# Tuning a minibinder against a bacterial ribonuclease P protein

The surface in question was a largely helical stretch of the ribonuclease P protein component of Buchnera aphidicola, where aromatic and aliphatic side chains lay among lysines and glutamates.

Target sequence: MIFENSNSLVKNTFSLQKKKKIINLVEFDYVFQQPKIVKNLYFTLFSRKNFLNYSRLGILVNKKNIKYAYCRNYIKRIIKEKFRIYQHQLLFLDFIIVVKKIIVFKKKKFIKNLEELWFFSYNFLLD

Starting binder, 84 residues: DEDEDEDEDGEGSEELERRVDRMMRPLFRRMHRLARELREVRRQLRDAEGGGAAERRRLRRRRRAIQREMRRIFRIGRRVLALV

Here is the predicted structure of the unmutated complex.
Amino acid sequence: MIFENSNSLVKNTFSLQKKKKIINLVEFDYVFQQPKIVKNLYFTLFSRKNFLNYSRLGILVNKKNIKYAYCRNYIKRIIKEKFRIYQHQLLFLDFIIVVKKIIVFKKKKFIKNLEELWFFSYNFLLD
Amino acid sequence: DEDEDEDEDGEGSEELERRVDRMMRPLFRRMHRLARELREVRRQLRDAEGGGAAERRRLRRRRRAIQREMRRIFRIGRRVLALV
Repeated sequence: MIFENSNSLVKNTFSLQKKKKIINLVEFDYVFQQPKIVKNLYFTLFSRKNFLNYSRLGILVNKKNIKYAYCRNYIKRIIKEKFRIYQHQLLFLDFIIVVKKIIVFKKKKFIKNLEELWFFSYNFLLD
Repeated sequence: DEDEDEDEDGEGSEELERRVDRMMRPLFRRMHRLARELREVRRQLRDAEGGGAAERRRLRRRRRAIQREMRRIFRIGRRVLALV
């Protein structure tokens, strides 16, 4: 009778998160087999063409690199927002962003390095 | 190491970053436009599969031109970002 509520909830969750995330070891391993790599002060980006009609994002924020949970959550939020903004140019790539150890955190520089990351990712479209 | 300021690289550095941002924004806009054009041409090439050879040749030439321009802009962006 009322599976509309459950269906609506599942749709929203499925379409926003699962569709655009790299979520298992096989998917991570796929990218790591033959990645295009871009590095800067804060990040290493691994990218590979996928066989989907959209880009996916995996974010690796190791506790050894970023000690505090609130910092890891903040970093993930910023990265996801920038991905959402730029994702339309990168429809057929899987991306894995590995956050490096941050010795000196400066917000402007962090955001600048993230913009750099996405700009250099356009190189993946040239292949 | 680091353990200095939490949000500062120096006053001269901030001015340089502002100039870098001004140079990068149009490059991002150009790359975005070219990336959209590349997607469109690639789609047209797929639709023209099995079609006339002249049309496919024209589309491949267009694709190559877009890719060449993207490579040029990429090199400029790399130089601009190296100033930071």

All structures and binding outcomes here were computed rather than measured. Each trial made several swaps in the parent, the best design up to that point. Residues belong to the binder unless labelled as the target's.

## 1. Glu17Met and Phe74Leu

Glu17 sat in helix 1 and Phe74 in helix 2. Their contacts were unknown, because the starting binder could not be placed reliably. Per the model, the swaps greatly boosted affinity, and both were kept. Met17 lay against target Lys108 and Ile111, and Leu74 against target Phe119 and Phe120, suggesting a nonpolar foothold for each helix.

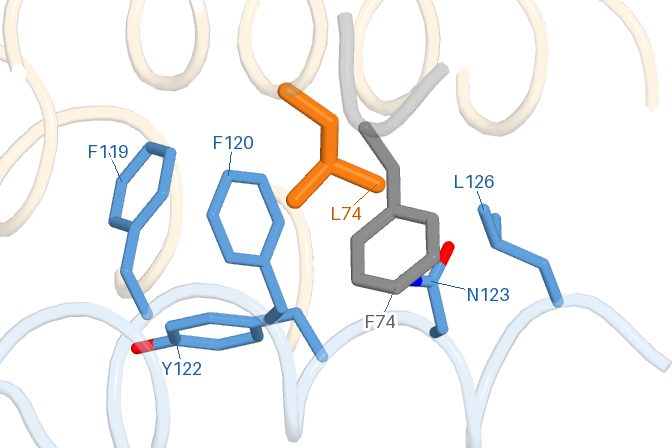
Phe74Leu near target Phe119 and Phe120, with the old side chain gray, the new one orange and target residues blue. Here and below, any dashes link polar atoms that lie close in one sampled model; the text counts only contacts that most of the models share.

## 2. Glu6Asp and Arg25Met

Loop residue Glu6 grazed target Lys106, and Arg25 in helix 1 grazed target Tyr86. Bearing these swaps, the binder was predicted to bind more strongly and became the parent. Asp6 made no lasting contact, but Met25 settled against target Ile85 and Tyr86, and Asp21 gained a hydrogen bond to that tyrosine. Methionine plausibly suited this greasy patch better than arginine.

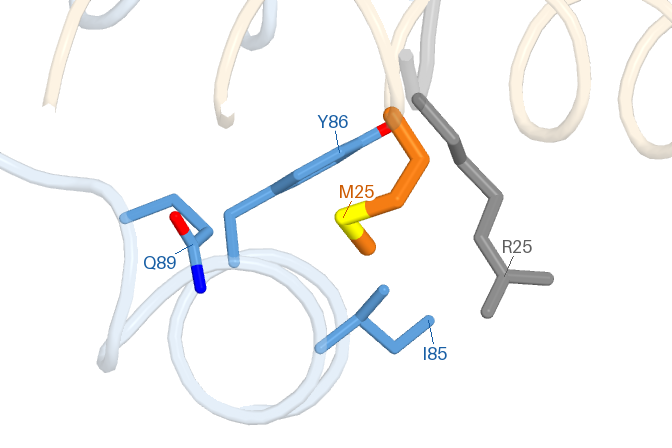
Arg25Met near target Ile85 and Tyr86.

## 3. Phe28Tyr and Arg71Lys

Phe28 in helix 1 nestled among target Tyr86, Gln89, Leu90, Trp118 and Phe119, while Arg71 in helix 2 brushed target Leu126 and Asp127. I'd call the pair a heavy loser for predicted binding, and the parent stayed. Lys71 rested on target Leu126. Tyr28 hydrogen-bonded to the target's Glu115 and Phe119 backbone but lost its Trp118. Burying a hydroxyl may have cost more than those bonds repaid.

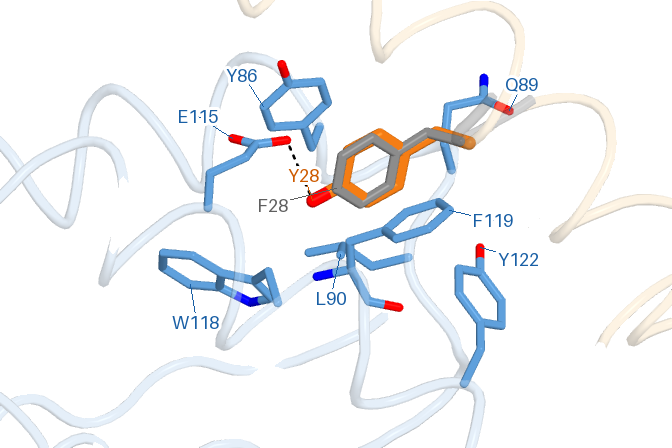
Phe28Tyr near target Glu115, Trp118 and Phe119.

## 4. Arg39Asn and Arg42Lys

In helix 1, Arg39 skimmed target Phe92, while Arg42 hydrogen-bonded to the target's Leu125 backbone and formed a salt bridge with its Asp127. Predicted status: affinity improved over the parent, and both swaps were kept. Asn39 grazed target Leu125, and Lys42 retained only the backbone bond. These contacts did not explain the gain.

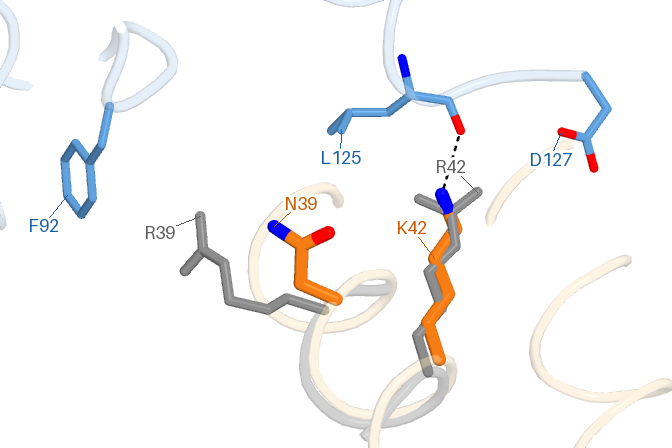
Arg42Lys and Arg39Asn near target Phe92, Leu125 and Asp127.

## 5. Ser13Arg and Leu81Lys

Ser13 in helix 1 touched target Lys108, and Leu81 in helix 2 lay against target Glu115 and Glu116. Per the model, the swaps sharply lowered affinity, and they were dropped. Lys81 formed a salt bridge with target Glu116, but Arg13 found no partner, the binder shifted, and Met17 lost target Lys108 and Ile111. Nearby target lysines may have repelled the arginine.

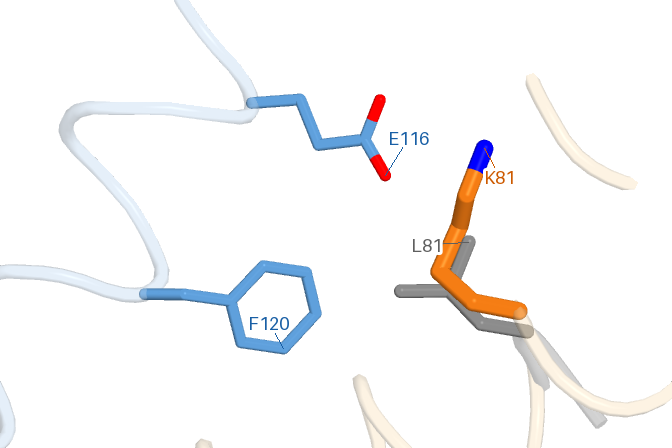
Leu81Lys near target Glu116 and Phe120, with the old binder overlaid on the new pose.

## 6. Asp6Trp, Glu14Gln, His32Asn and Ile73Ser

Asp6, Glu14 and Ile73 grazed target Lys108, Lys107 and Phe119, respectively. His32 in helix 1 met the target's Gln89 and Phe92 and hydrogen-bonded to its Leu90 backbone. With these swaps, the binder was predicted to bind far less strongly and was discarded. Trp6 reached a patch around target Tyr74, Gln14 lost contact, and Ser73 changed little. Asn32 engaged only target Gln89, perhaps being too short to reach further.

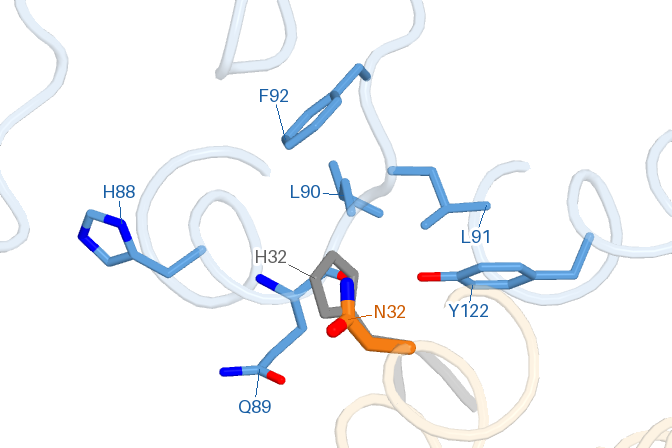
His32Asn near target Gln89, Leu90 and Phe92.

## 7. Arg63Lys and Leu81Phe

In helix 2, Arg63 had no stable partner, and Leu81 touched target Glu115 and Glu116. I'd call this pair a loser for modelled binding, so the parent stood. Lys63 stayed free, while Phe81 added target Lys112, Phe119 and Phe120. Phe28 lost target Gln89, but the contacts gave no clear reason for the decline.

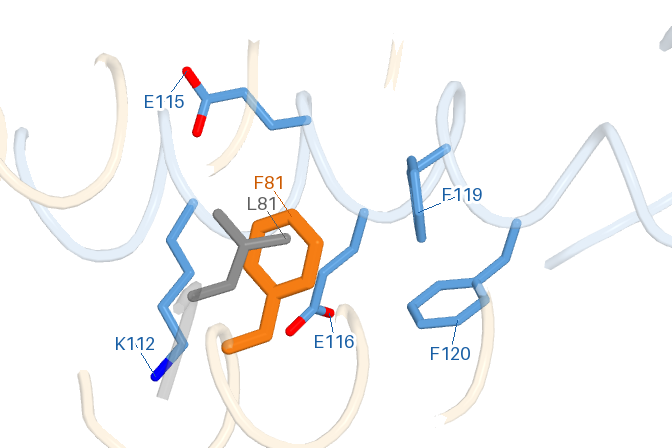
Leu81Phe near target Lys112, Phe119 and Phe120.

## 8. Glu14Asp and Leu81Met

Glu14 in helix 1 brushed target Lys107, and Leu81 rested on target Glu115 and Glu116. Predicted status: affinity greatly diminished, and neither swap was kept. Asp14 gained a salt bridge with target Lys107 and Met81 added target Phe119, which left the loss unexplained.

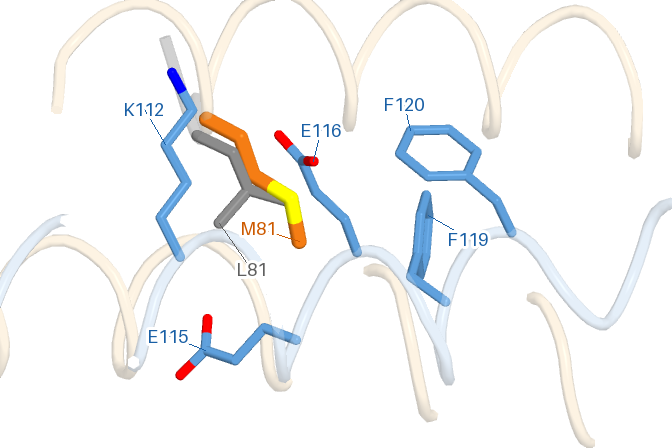
Leu81Met near target Glu115, Glu116 and Phe119.

## 9. Asp21Ser and Gln67Arg

Asp21 in helix 1 made a salt bridge with target Lys82 and a hydrogen bond to target Tyr86. Gln67 in helix 2 touched target Leu126. Per the model, the swaps lowered affinity, and they were dropped. Arg67 preserved its contact, while Ser21 hydrogen-bonded to target Lys82, probably a poor substitute for a charge pair.

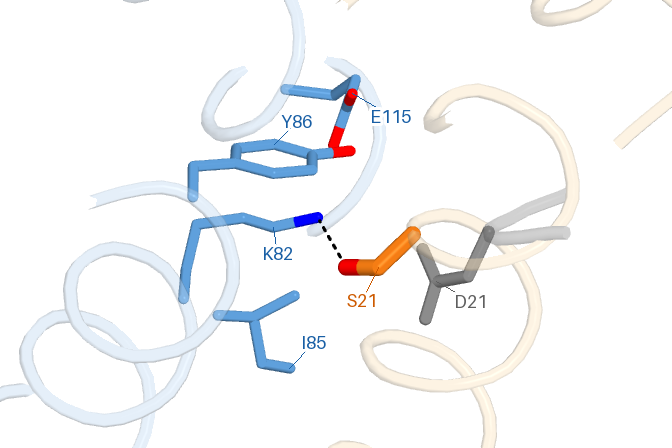
Asp21Ser near target Lys82 and Tyr86.

## 10. Leu16Gln and Met25Pro

In helix 1, Leu16 skimmed target Lys108, and Met25 covered target Ile85 and Tyr86. Bearing these swaps, the binder was expected to bind less strongly and was set aside. Gln16 lost contact, Pro25 only grazed target Tyr86, and Asp21 lost its salt bridge and hydrogen bond. Proline, which lacks a backbone amide hydrogen, likely disturbed the helix.

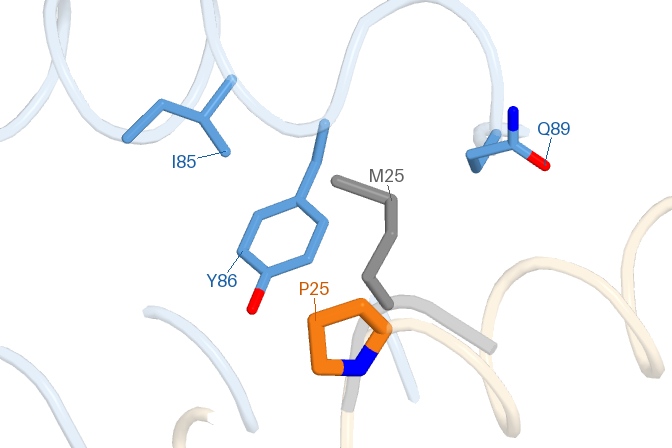
Met25Pro near target Ile85 and Tyr86.

## 11. Ser13Gln, Leu16Ile, Met17Asp and Arg29Gln

Along helix 1, Ser13, Leu16 and Met17 bordered target Lys108, Met17 also met target Ile111, and Arg29 touched target Gln89. I'd call the set a big loser for predicted binding, and none was kept. Gln29 held its contact, but Gln13 and Ile16 disengaged and Asp17 merely brushed the surface. A short, charged side chain probably could not replace methionine's nonpolar packing.

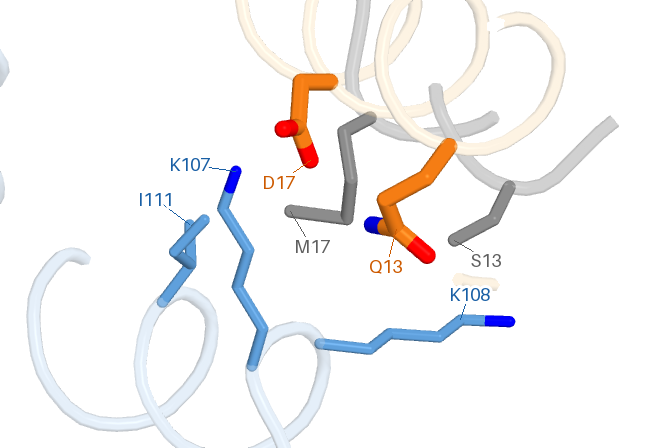
Met17Asp and Ser13Gln near target Lys107, Lys108 and Ile111.

## 12. Met25Phe and Phe28Asn

Met25 lay on target Ile85 and Tyr86, beside Phe28 in the target's aromatic cluster. Computed status: affinity fell far below that of the parent, which was retained. Phe25 made no lasting contact, and Asn28 kept only target Tyr86 and Phe119. The small amide likely underfilled the site, though either swap could have done harm.

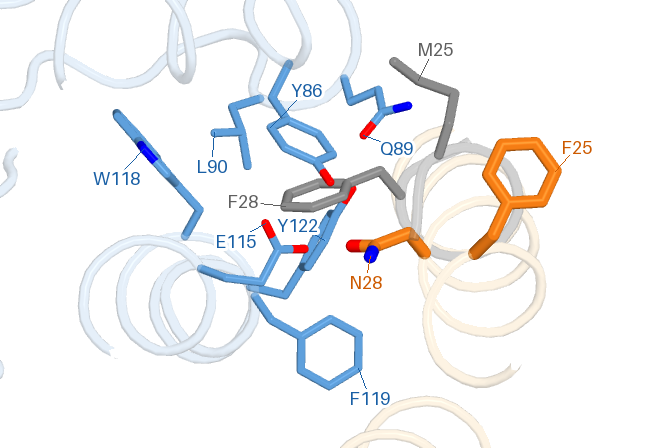
Phe28Asn and Met25Phe near target Tyr86, Trp118 and Phe119.

## 13. Met31Arg and Leu81Met

Met31 in helix 1 leaned on target Phe119 and Tyr122, and Leu81 on target Glu115 and Glu116. Per the model, affinity dropped steeply, and the swaps were discarded. The binder could no longer be placed reliably. A charge forced against aromatic rings was a possible cause, though Met81 had also featured in an earlier loss.

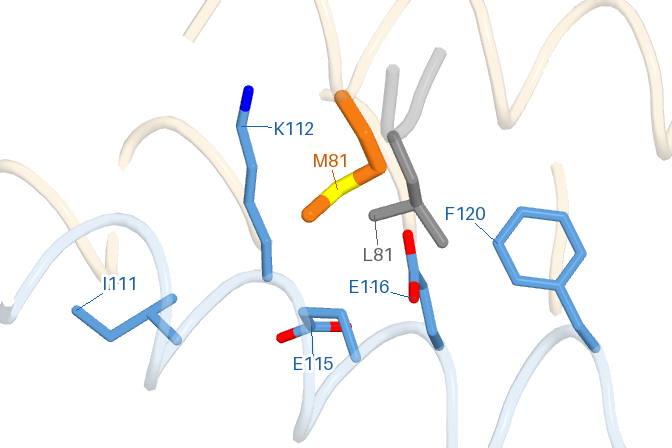
Leu81Met near target Glu115, Glu116 and Phe120.

## 14. Asp7Glu and Met70Trp

Loop residue Asp7 touched target Lys106, and Met70 in helix 2 touched target Leu126. With these swaps, the binder was predicted to bind much more weakly, so the parent stayed. Glu7 disengaged, Trp70 moved onto target Tyr122 and Asn123, and Met17 and His32 lost contacts. The bulky ring may have unsettled the wider fit.

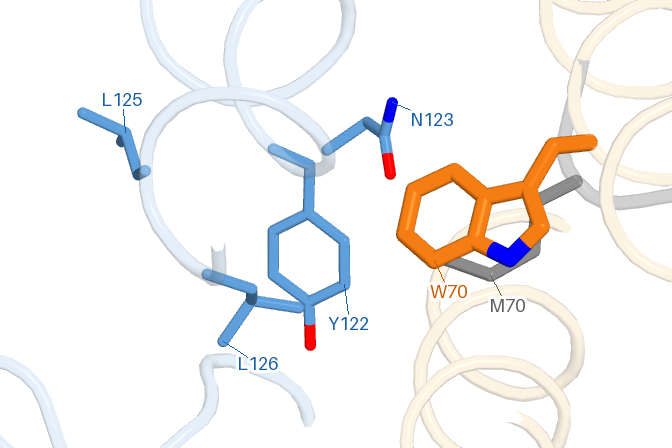
Met70Trp near target Tyr122, Asn123 and Leu126.

## 15. His32Arg, Arg36Asp, Leu38Val and Leu81Phe

His32 engaged target Gln89, Leu90 and Phe92, and Arg36 was free. Leu38 touched target Leu125, and Leu81 target Glu115 and Glu116. I'd call the set a winner for predicted binding, and it became the parent. Arg32 and Val38 preserved their contacts, Asp36 stayed free, and Phe81 added target Lys112, Phe119 and Phe120. Because Phe81 made those same contacts in trial 7, any benefit from it seemed to depend on the accompanying swaps.

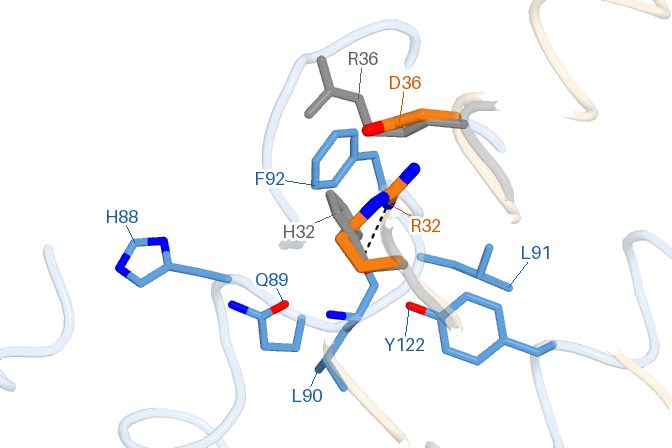
His32Arg and Arg36Asp near target Gln89, Leu90 and Phe92.

## 16. Asp21Val, Phe28Tyr, Arg63Leu and Arg71Ala

Asp21 bonded to target Lys82 and Tyr86, and Phe28 filled the aromatic cluster. Arg63 now paired with target Asp127, and Arg71 lay on target Leu126. Predicted status: affinity greatly diminished, and the swaps were dropped. Tyr28 added a hydrogen bond to the target's Phe119 backbone, but Val21 touched only target Ile85, Leu63 disengaged, and Ala71 hardly reached its partner. The lost salt bridges plausibly contributed.

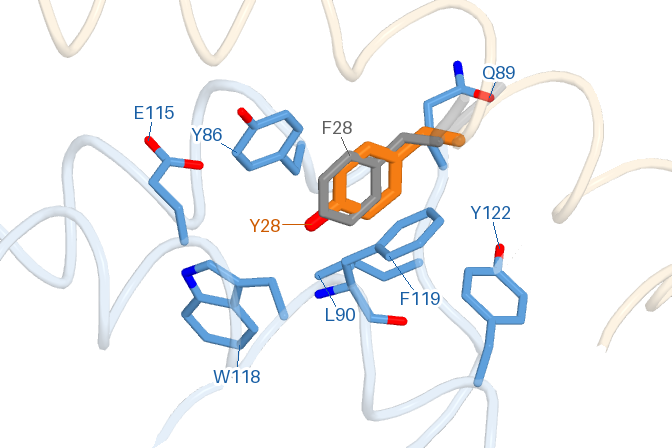
Phe28Tyr near target Tyr86, Trp118 and Phe119.

## What this target wants from a binder

The best design came from trial 15 and was predicted to bind far better than the start.

Final sequence: DEDEDDDEDGEGSEELMRRVDRMMMPLFRRMRRLADEVNEVKRQLRDAEGGGAAERRRLRRRRRAIQREMRRILRIGRRVFALV

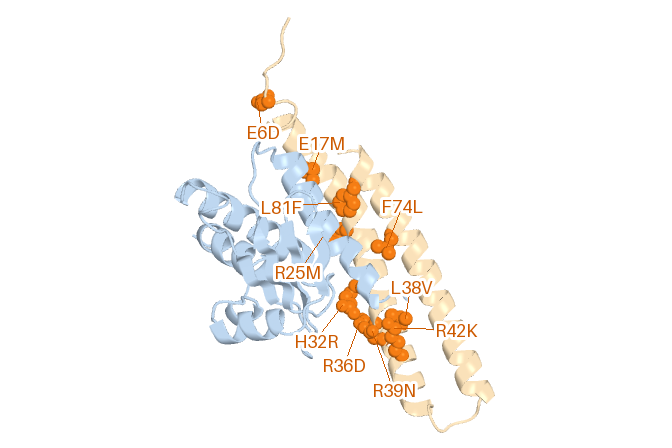
The final complex, with the target pale blue, the binder pale orange and side chains that differ from the start as orange spheres.

No swap was tested alone, so the preferences at each position are inferences. The predictions favored a nonpolar core: Met17 on target Ile111, Met25 on target Ile85 and Tyr86, and Phe28, Met31 and Leu74 around target Phe119. Flexible Met70 covered target Leu126, and position 81 carried leucine or, in the final combination, phenylalanine.

Around that core, they favored polar side chains with matching partners: Asp21 with target Lys82 and Tyr86, histidine or arginine at 32 with the target's Leu90 backbone, Lys42 with its Leu125 backbone, and Arg63 with its Asp127.

They disfavored designs with a charge at 17 or 31, proline or phenylalanine at 25, tyrosine or asparagine at 28, tryptophan at 70, lysine or methionine at 81, or no acid at 21. Extra contacts alone did not ensure better predicted binding, especially when established ones were lost.